# Substitutions in a helical minibinder against a Ruminococcus phage tail protein

Target, a Ruminococcus phage tail protein or possibly one domain of it: MTIQGLSFISKILSENEIPYSFGEWSGEIGYPYFVGDYTETEPLYEYAETEDTFMLTGTSRVSDAVLDLEKYKAKIRQLFPPEGLTECFPDGCAIAVMYSDSSYIPTGTDDLRRIQINLKIKEWRVK

Starting minibinder, 74 residues: MSKEEEIEERFEKFIELIFFVFIDFIKEAIQIIKENGGKIDPEKFKKLKIQFVKILLSFLQSFKKQIIEILESQ

The two are predicted to dock like this:
């Protein structure tokens, strides 16, 4: 995934007041918060689009999790619908960001809930 | 660079972009066939076609905007 694509996703999340950091949470201590990361897929050939999974992992307290995490999941799905949010950049490169799925995952503690929201990312590069 | 030269450069980049989007559509259609025993799943293919059309329309609208900006520049 490119820096241009990471910047685009960060901009959309920030503009919509989603508490988000890439890699690790760097904001004020509190809940809820989201951390982004991604996995890459090797392109099939030189000019192929890249297709990555972007993982938004949200953490909240168990007492608030249904309201907080489900509320942000709904907002993220609205921002990045399954048909995709698309952008064509001035350099001729382009991105599409699509909601894929989500699941709750273990936290290792009784008082935290965690959701992983997966986005499918397609990037096209032209020279 | 003249406006005509700038428009030609943007058109060439746009055509290349559309070519790559079409290749992605073909690749995804082949994957659907592979996952369904050599036959295309009609529901998955319908969703893929809709997504492909939406992406093409979005990129066409972006290209149109870029051309208008060039034509209206000083």
């Amino acid at each position: 995934m490119t820096i241009q694509g990471l910047s685009f996703i960060s901009k959309i999340l920030s503009e919509n007041e989603i508490p988000y950091s890439f890699g690790e949470w760097s904001g004020e201590i509190g809940y809820p918060y989201f951390v982004g990361d991604y996995t890459e897929t090797e392109p099939l050939y030189e000019y192929a689009e890249t297709e990555d999974t972007f993982m938004l992992t949200g953490t909240s307290r168990v007492s608030d999790a249904v309201l907080d995490l489900e509320k942000y999941k709904a907002k993220i799905r609205q921002l990045f619908p399954p048909e995709g949010l698309t952008e064509c950049f001035p350099d001729g490169c382009a991105i599409a960001v699509m909601y894929s799925d989500s699941s709750y995952i273990p936290t290792g503690t009784d008082d935290l809930r965690r959701i992983q929201i997966n986005l499918k990312i397609k990037e096209w590069r032209v020279k | 660079m003249s406006k005509e030269e700038e428009i030609e450069e943007r058109f060439e980049k746009f055509i290349e972009l559309i070519f790559f989007v079409f290749i992605d559509f073909i690749k995804e259609a082949i994957q659907i066939i592979k996952e369904n025993g050599g036959k295309i799943d009609p529901e998955k293919f319908k969703k893929l076609k809709i997504q492909f059309v939406k992406i093409l329309l979005s990129f066409l609208q972006s290209f149109k905007k870029q051309i208008i900006e060039i034509l209206e520049s000083q």

The site lay across the target's β-strands and adjoining loops. Its nonpolar surface included Cys88, Ala94, Trp124 and Val126, with charges supplied by Glu49, Glu51, Glu83, Lys120 and Lys122. From helix 1, the starting binder set Leu17 and Val21 against target Trp124, and Phe20 against target Tyr47 and Val126. Helix 2 met target Glu83, Thr86, Cys88, Ala94 and Trp124.

All structures and binding outcomes here were computed, not measured. Each variant was built on and compared with the best design so far, called the parent.

## Variant 1: Phe59 to Met

Changing Phe59 to Met in helix 2 raised predicted affinity, and this variant became the parent. The ring had rested on target Thr86, Ala94 and Trp124, whereas methionine lay against Cys88. Binder Arg10, Phe14 and Leu17 gained contacts with target Pro90, Cys88 and Gly92, respectively, while a salt bridge to target Glu83 and a hydrogen bond to Thr86 disappeared. The slimmer, flexible side chain may have let the helices settle more favorably.

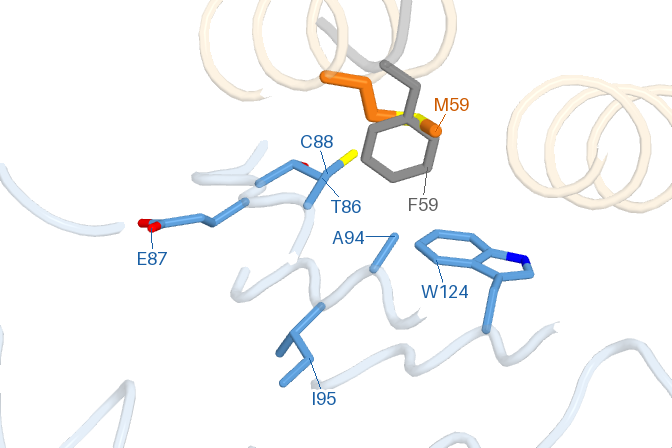
Phe59 to Met, with the old side chain gray, the new one orange, and target residues including Thr86, Cys88, Ala94 and Trp124 blue. These views use one predicted model apiece and draw its polar contacts as dashes; the text goes by what most predictions agree on, which may be fewer bonds.

## Variant 2: Gln51 to Glu and Gln66 to Met

With Gln51 to Glu and Gln66 to Met, both in helix 2, the design ranked lower and was set aside. Position 51 traded packing against target Glu83 and Met98 for salt bridges to Lys120 and Lys122. Met66 lay along target Cys88, Phe89 and Pro90 but lacked glutamine's hydrogen bond to the Cys88 backbone. That loss may have outweighed the new charge pairs, though this variant could not separate the substitutions.

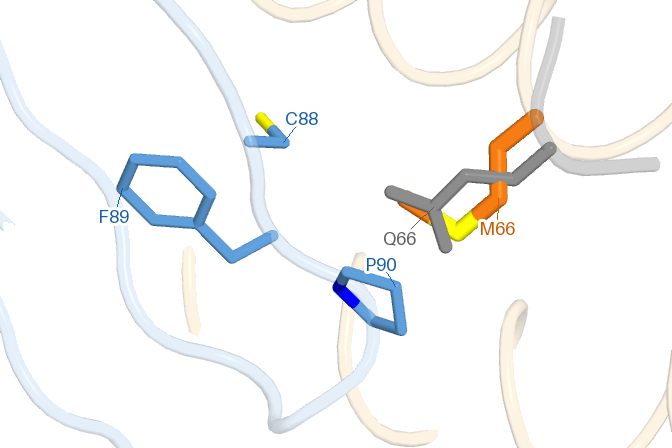
Gln66 to Met beside target Cys88, Phe89 and Pro90.

## Variant 3: Asp24 to Val

Asp24 to Val in helix 1 was predicted to weaken binding greatly and was dropped. Aspartate had leaned on target Trp124 and hydrogen-bonded to it; with valine, the binder could not be placed reliably. Valine offers no polar group and its branching suits helices poorly, either of which could have mattered.

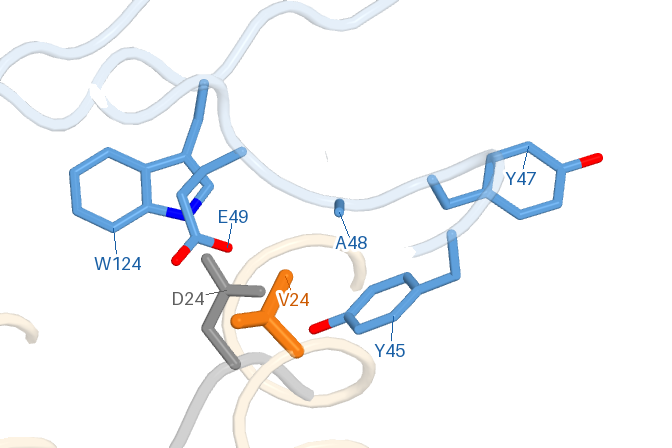
Asp24 to Val, shown with target Tyr45, Tyr47, Glu49 and Trp124.

## Variant 4: Leu17 to Phe

Predicted affinity was far lower with Leu17 to Phe, so leucine stayed. From helix 1 it had touched target Gly92, Cys93, Ala94, Trp124 and Val126. The variant gave no trustworthy arrangement to inspect, but a larger, rigid ring probably did not fit so closely surrounded a position.

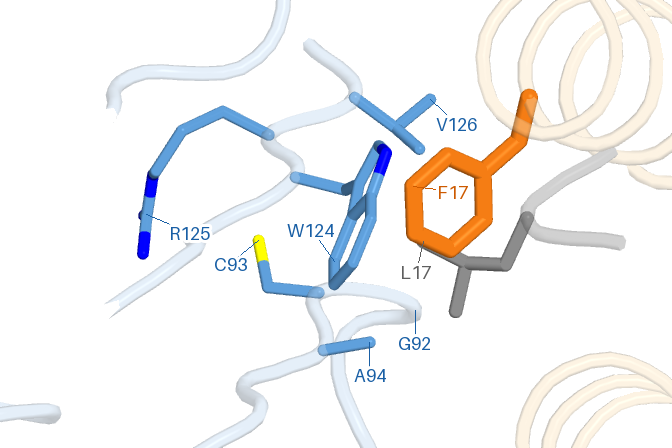
Leu17 to Phe, shown with target Gly92, Cys93, Ala94, Trp124 and Val126.

## Variant 5: Ile26 to Glu

Ile26 to Glu in helix 1 was predicted to be neutral and was not kept. Neither side chain engaged the target consistently. Nearby, binder Asp24 exchanged its hydrogen bond to target Trp124 for a salt bridge to Lys122, and binder Lys27 paired with target Glu49, without evident net benefit.

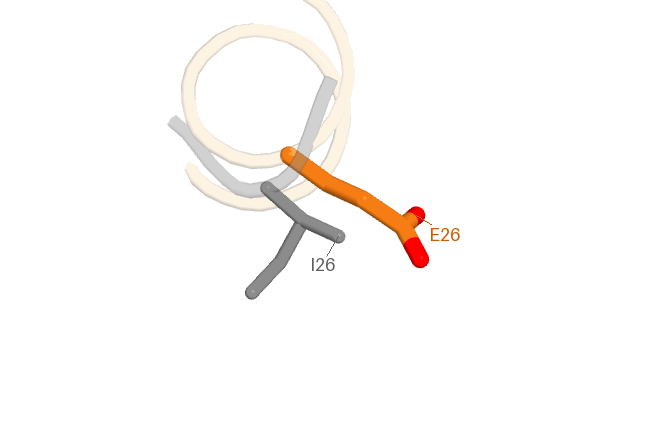
Ile26 to Glu, with no target residue near enough to draw.

## Variant 6: Lys27 to Arg

The variant carrying Lys27 to Arg ranked about level with the parent, which was retained. Lysine had reached from helix 1 to rest on target Tyr45, while arginine only grazed Tyr45, Tyr47 and Ala48. Binder Lys54 regained its salt bridge to target Glu83 and binder Asp24 lost its hydrogen bond, changes that were perhaps minor or offsetting.

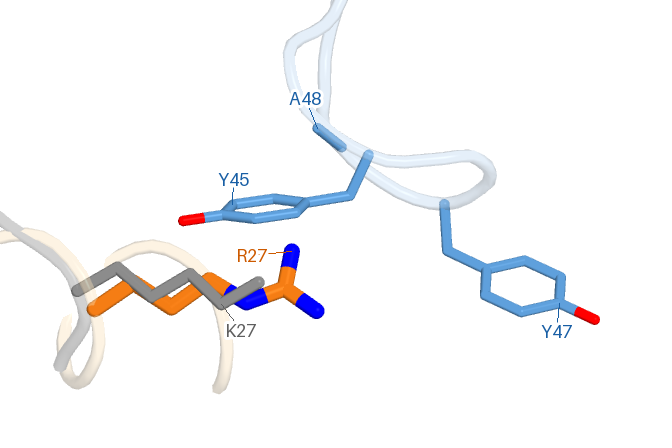
Lys27 to Arg near target Tyr45, Tyr47 and Ala48.

## Variant 7: Val21 to Trp and Ser58 to His

Together, Val21 to Trp and Ser58 to His were predicted to be strongly deleterious, and neither was kept. Val21 in helix 1 had sat against target Trp124, and Ser58 in helix 2 against target Thr86. No dependable complex emerged for the variant. Both substitutions added bulk at existing contacts, so crowding at either or both is plausible.

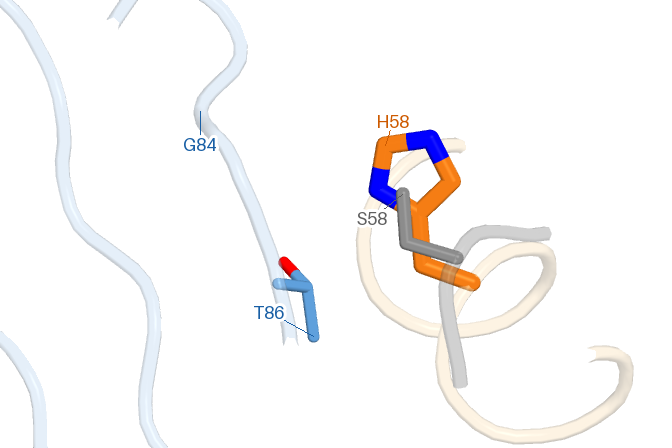
Ser58 to His, shown with target Gly84 and Thr86.

## Variant 8: Glu16 to Ala

Glu16 to Ala left predicted affinity essentially unchanged, and the parent stood. Both side chains touched target Val126 from helix 1, suggesting that this contact had no need of the carboxylate. Binder Asp24 again swapped its hydrogen bond for the salt bridge to target Lys122.

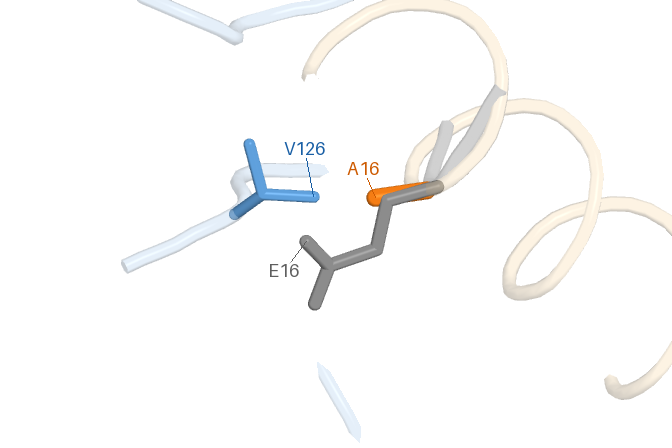
Glu16 to Ala next to target Val126.

## Variant 9: Phe20 to Met

With Phe20 to Met in helix 1, the design was predicted to bind more tightly and became the parent. Phenylalanine had contacted target Arg125 and Val126; methionine kept these and also reached Trp124. Its flexible chain probably followed this surface better than a flat ring could.

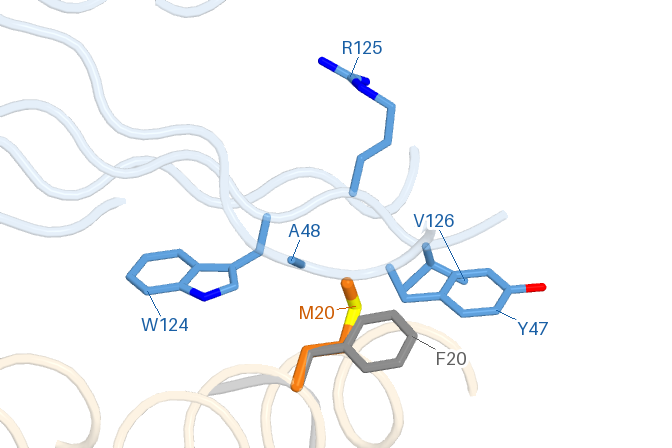
Phe20 to Met among target Tyr47, Trp124, Arg125 and Val126.

## Variant 10: Lys27 to Met and Ser62 to Ala

Combining Lys27 to Met with Ser62 to Ala lowered predicted affinity, and the pair was discarded. Met27 still rested on target Tyr45. In helix 2, Ala62 kept touching target Cys88 but lost serine's hydrogen bond to that residue's backbone and its contact with Glu87. Binder Gln66 also lost its bond to the same backbone, although binder Lys13 gained one to the backbone of target Asp91. A looser hold around target Cys88 is a likely explanation, but neither substitution was tested alone.

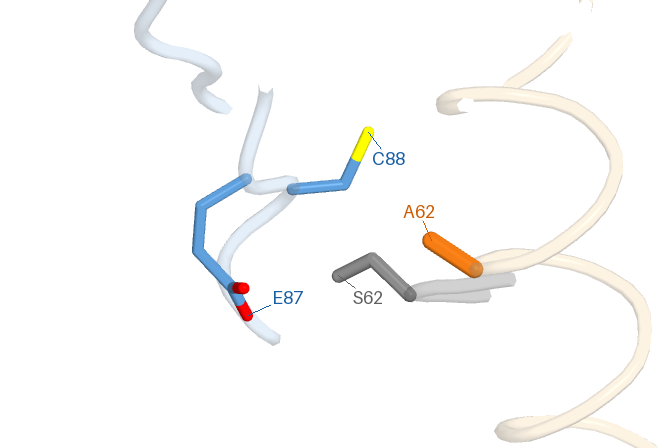
Ser62 to Ala beside target Glu87 and Cys88.

## Variant 11: Lys54 to Ser and Gln61 to Arg

Lys54 to Ser and Gln61 to Arg, both in helix 2, were jointly predicted to be beneficial and were carried forward. Lysine had simply lain against target Glu83, whereas serine also hydrogen-bonded to its backbone, as a short hydroxyl side chain can at close range. Position 61 made no lasting target contact before or after. The new bond is the visible candidate for the gain, though an indirect contribution from Arg61 remains possible.

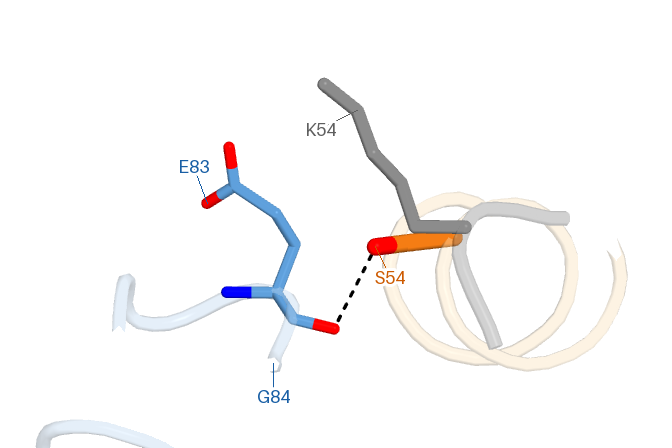
Lys54 to Ser beside target Glu83 and Gly84.

## Variant 12: Met20 to Leu and Ser58 to Gly

The variant with Met20 to Leu and Ser58 to Gly ranked higher and took over as parent. Leu20 held target Trp124 and Val126 but gave up Arg125, and Gly58 only brushed target Thr86, where serine had packed. Binder Asp24 switched from its hydrogen bond to the salt bridge with target Lys122. These contacts do not readily explain the gain; leucine's lower flexibility or the room left by glycine may have helped.

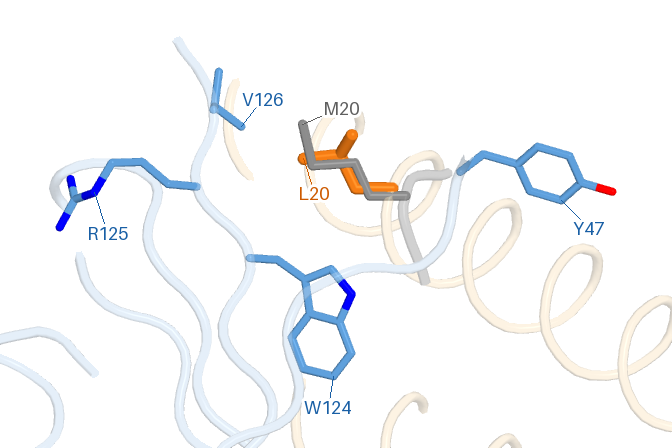
Met20 to Leu among target Tyr47, Trp124, Arg125 and Val126.

## Variant 13: Met59 to Leu

Met59 to Leu was predicted to be neutral, so methionine remained. Leucine kept the contact with target Cys88 and added Thr86, while binder Phe14 and Leu17 lost touch with target Cys88 and Cys93, respectively. Either medium-sized nonpolar side chain appeared to serve here.

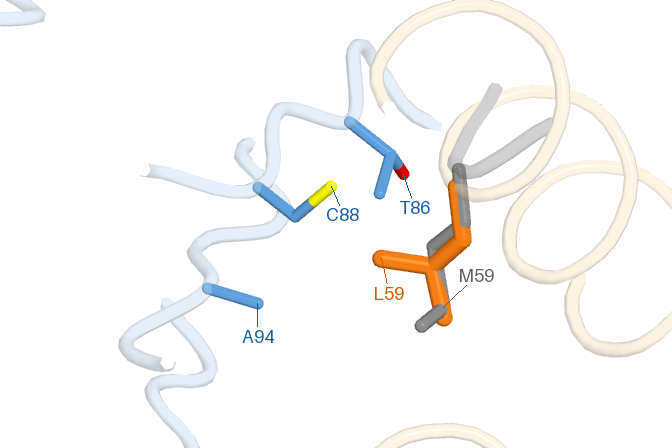
Met59 to Leu near target Thr86, Cys88 and Ala94.

## Variant 14: Leu20 to Pro and Met59 to Phe

Pairing Leu20 to Pro with Met59 to Phe gave a design predicted to bind much more weakly, and it was rejected. Pro20 lost target Val126 and scarcely reached Trp124. Phe59 left target Cys88 for Thr86, Glu87, Ala94, Ile95 and Trp124. Other contacts formed too, but binder Leu17 came away from target Gly92 and Cys93. Proline, lacking a backbone NH, probably disturbed helix 1, and Phe59 had already ranked below methionine, so both may have contributed.

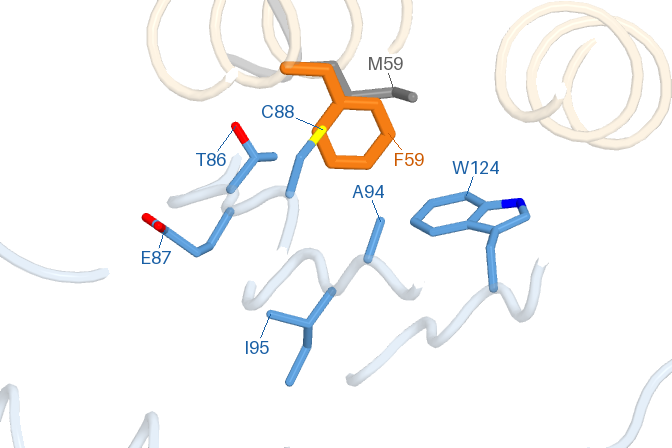
Met59 to Phe with target Thr86, Glu87, Cys88, Ala94, Ile95 and Trp124.

## Variant 15: Lys65 to Arg

Predicted affinity hardly moved with Lys65 to Arg, and the parent was kept. Lysine had no persistent target partner, while arginine reached from helix 2 to form a salt bridge with target Glu87. The cost of desolvating and ordering the charged groups may have cancelled their attraction.

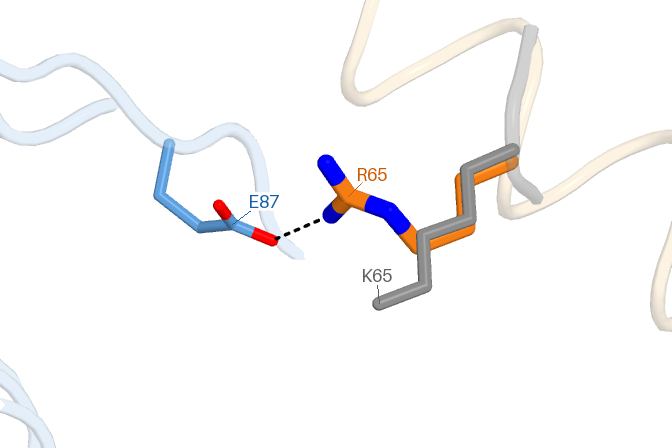
Lys65 to Arg next to target Glu87.

## Variant 16: Glu16 to Ala and Lys27 to Ile

Glu16 to Ala with Lys27 to Ile ranked about the same as the parent and was not adopted. Alanine again preserved the contact with target Val126, whereas isoleucine lost lysine's contact with target Tyr45. That tyrosine contact therefore seemed to contribute little.

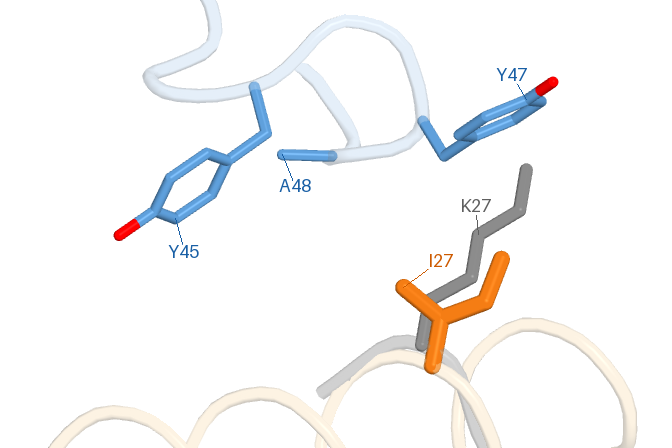
Lys27 to Ile, shown with target Tyr45, Tyr47 and Ala48.

## Variant 17: Gln51 to Glu

On its own, Gln51 to Glu was predicted neither to strengthen nor to weaken binding, and glutamine stayed. Glutamate exchanged a contact with target Met98 for salt bridges to Lys120 and Lys122. Binder Asp24 meanwhile left target Lys122 for Trp124, perhaps because the carboxylates competed. This points to Gln66 to Met as the liability in variant 2, although the parent had since changed.

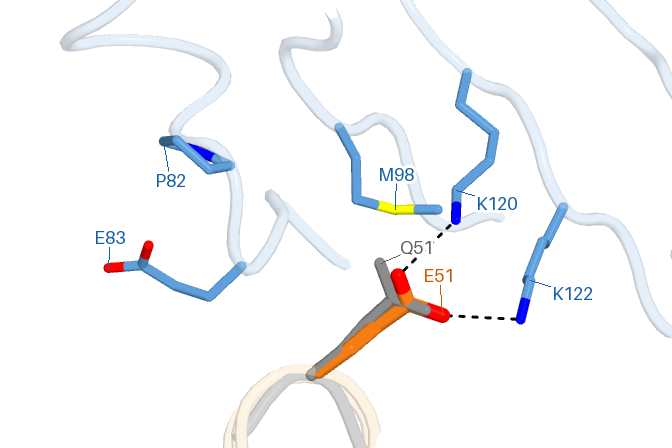
Gln51 to Glu among target Glu83, Met98, Lys120 and Lys122.

## Variant 18: Asp24 to Ser and Gln31 to Trp

Asp24 to Ser and Gln31 to Trp, both in helix 1, were predicted to be neutral together and were not kept. Aspartate had paired with target Lys122 while sitting near the like charge of Glu49. Serine instead hydrogen-bonded to target Glu49 and Trp124, so relief of repulsion may have balanced the lost bridge. Gln31 had only skimmed target Tyr45, and tryptophan found no stable partner. Set beside the valine result, this suggests that position 24 suited a small polar residue, charged or not.

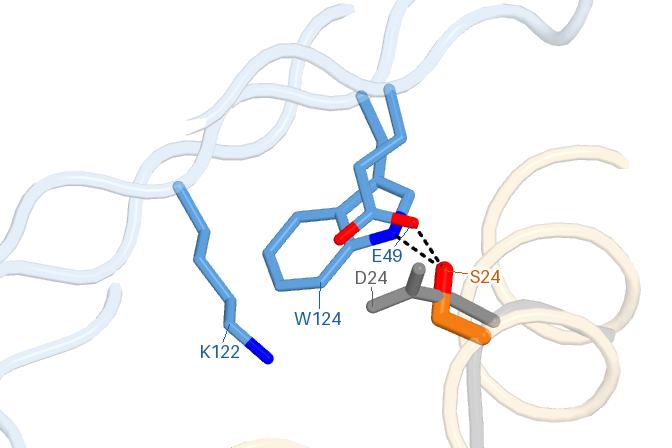
Asp24 to Ser near target Glu49, Lys122 and Trp124.

## The final design

The best design was variant 12, which ranked far higher than the start and had a confidently predicted interface. It carried Phe20 to Leu (by way of Met), Lys54 to Ser, Ser58 to Gly, Phe59 to Met and Gln61 to Arg.

Final sequence: MSKEEEIEERFEKFIELIFLVFIDFIKEAIQIIKENGGKIDPEKFKKLKIQFVSILLGMLRSFKKQIIEILESQ

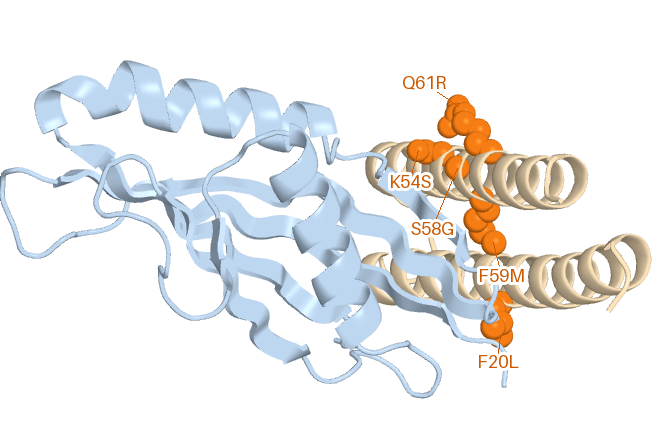
The whole final complex, with the target pale blue, the binder pale orange and side chains that differ from the start as orange spheres.

## What this target wants from a binder

The predictions favored a core of moderately sized nonpolar side chains. Binder Leu17, Leu20, Val21 and Ile55 gathered around target Trp124, while Met or Leu at binder position 59 covered target Cys88. Methionine outranked phenylalanine at both 20 and 59.

Around that core, they favored polar side chains able to bond to the target backbone: binder Ser62 and Gln66 at target Cys88, and binder Ser54 at target Glu83. The evidence for these came from paired substitutions, as did that for keeping position 58 small. Binder position 24 accepted Asp or Ser, while 16, 26, 27 and 65 tolerated change, and new salt bridges from 51 or 65 brought no predicted gain.

The predictions argued most directly against Phe at 17 and Val at 24. From paired changes, they also discouraged proline at 20, added bulk at 21 and 58, and giving up the hydrogen bonds to the backbone of target Cys88.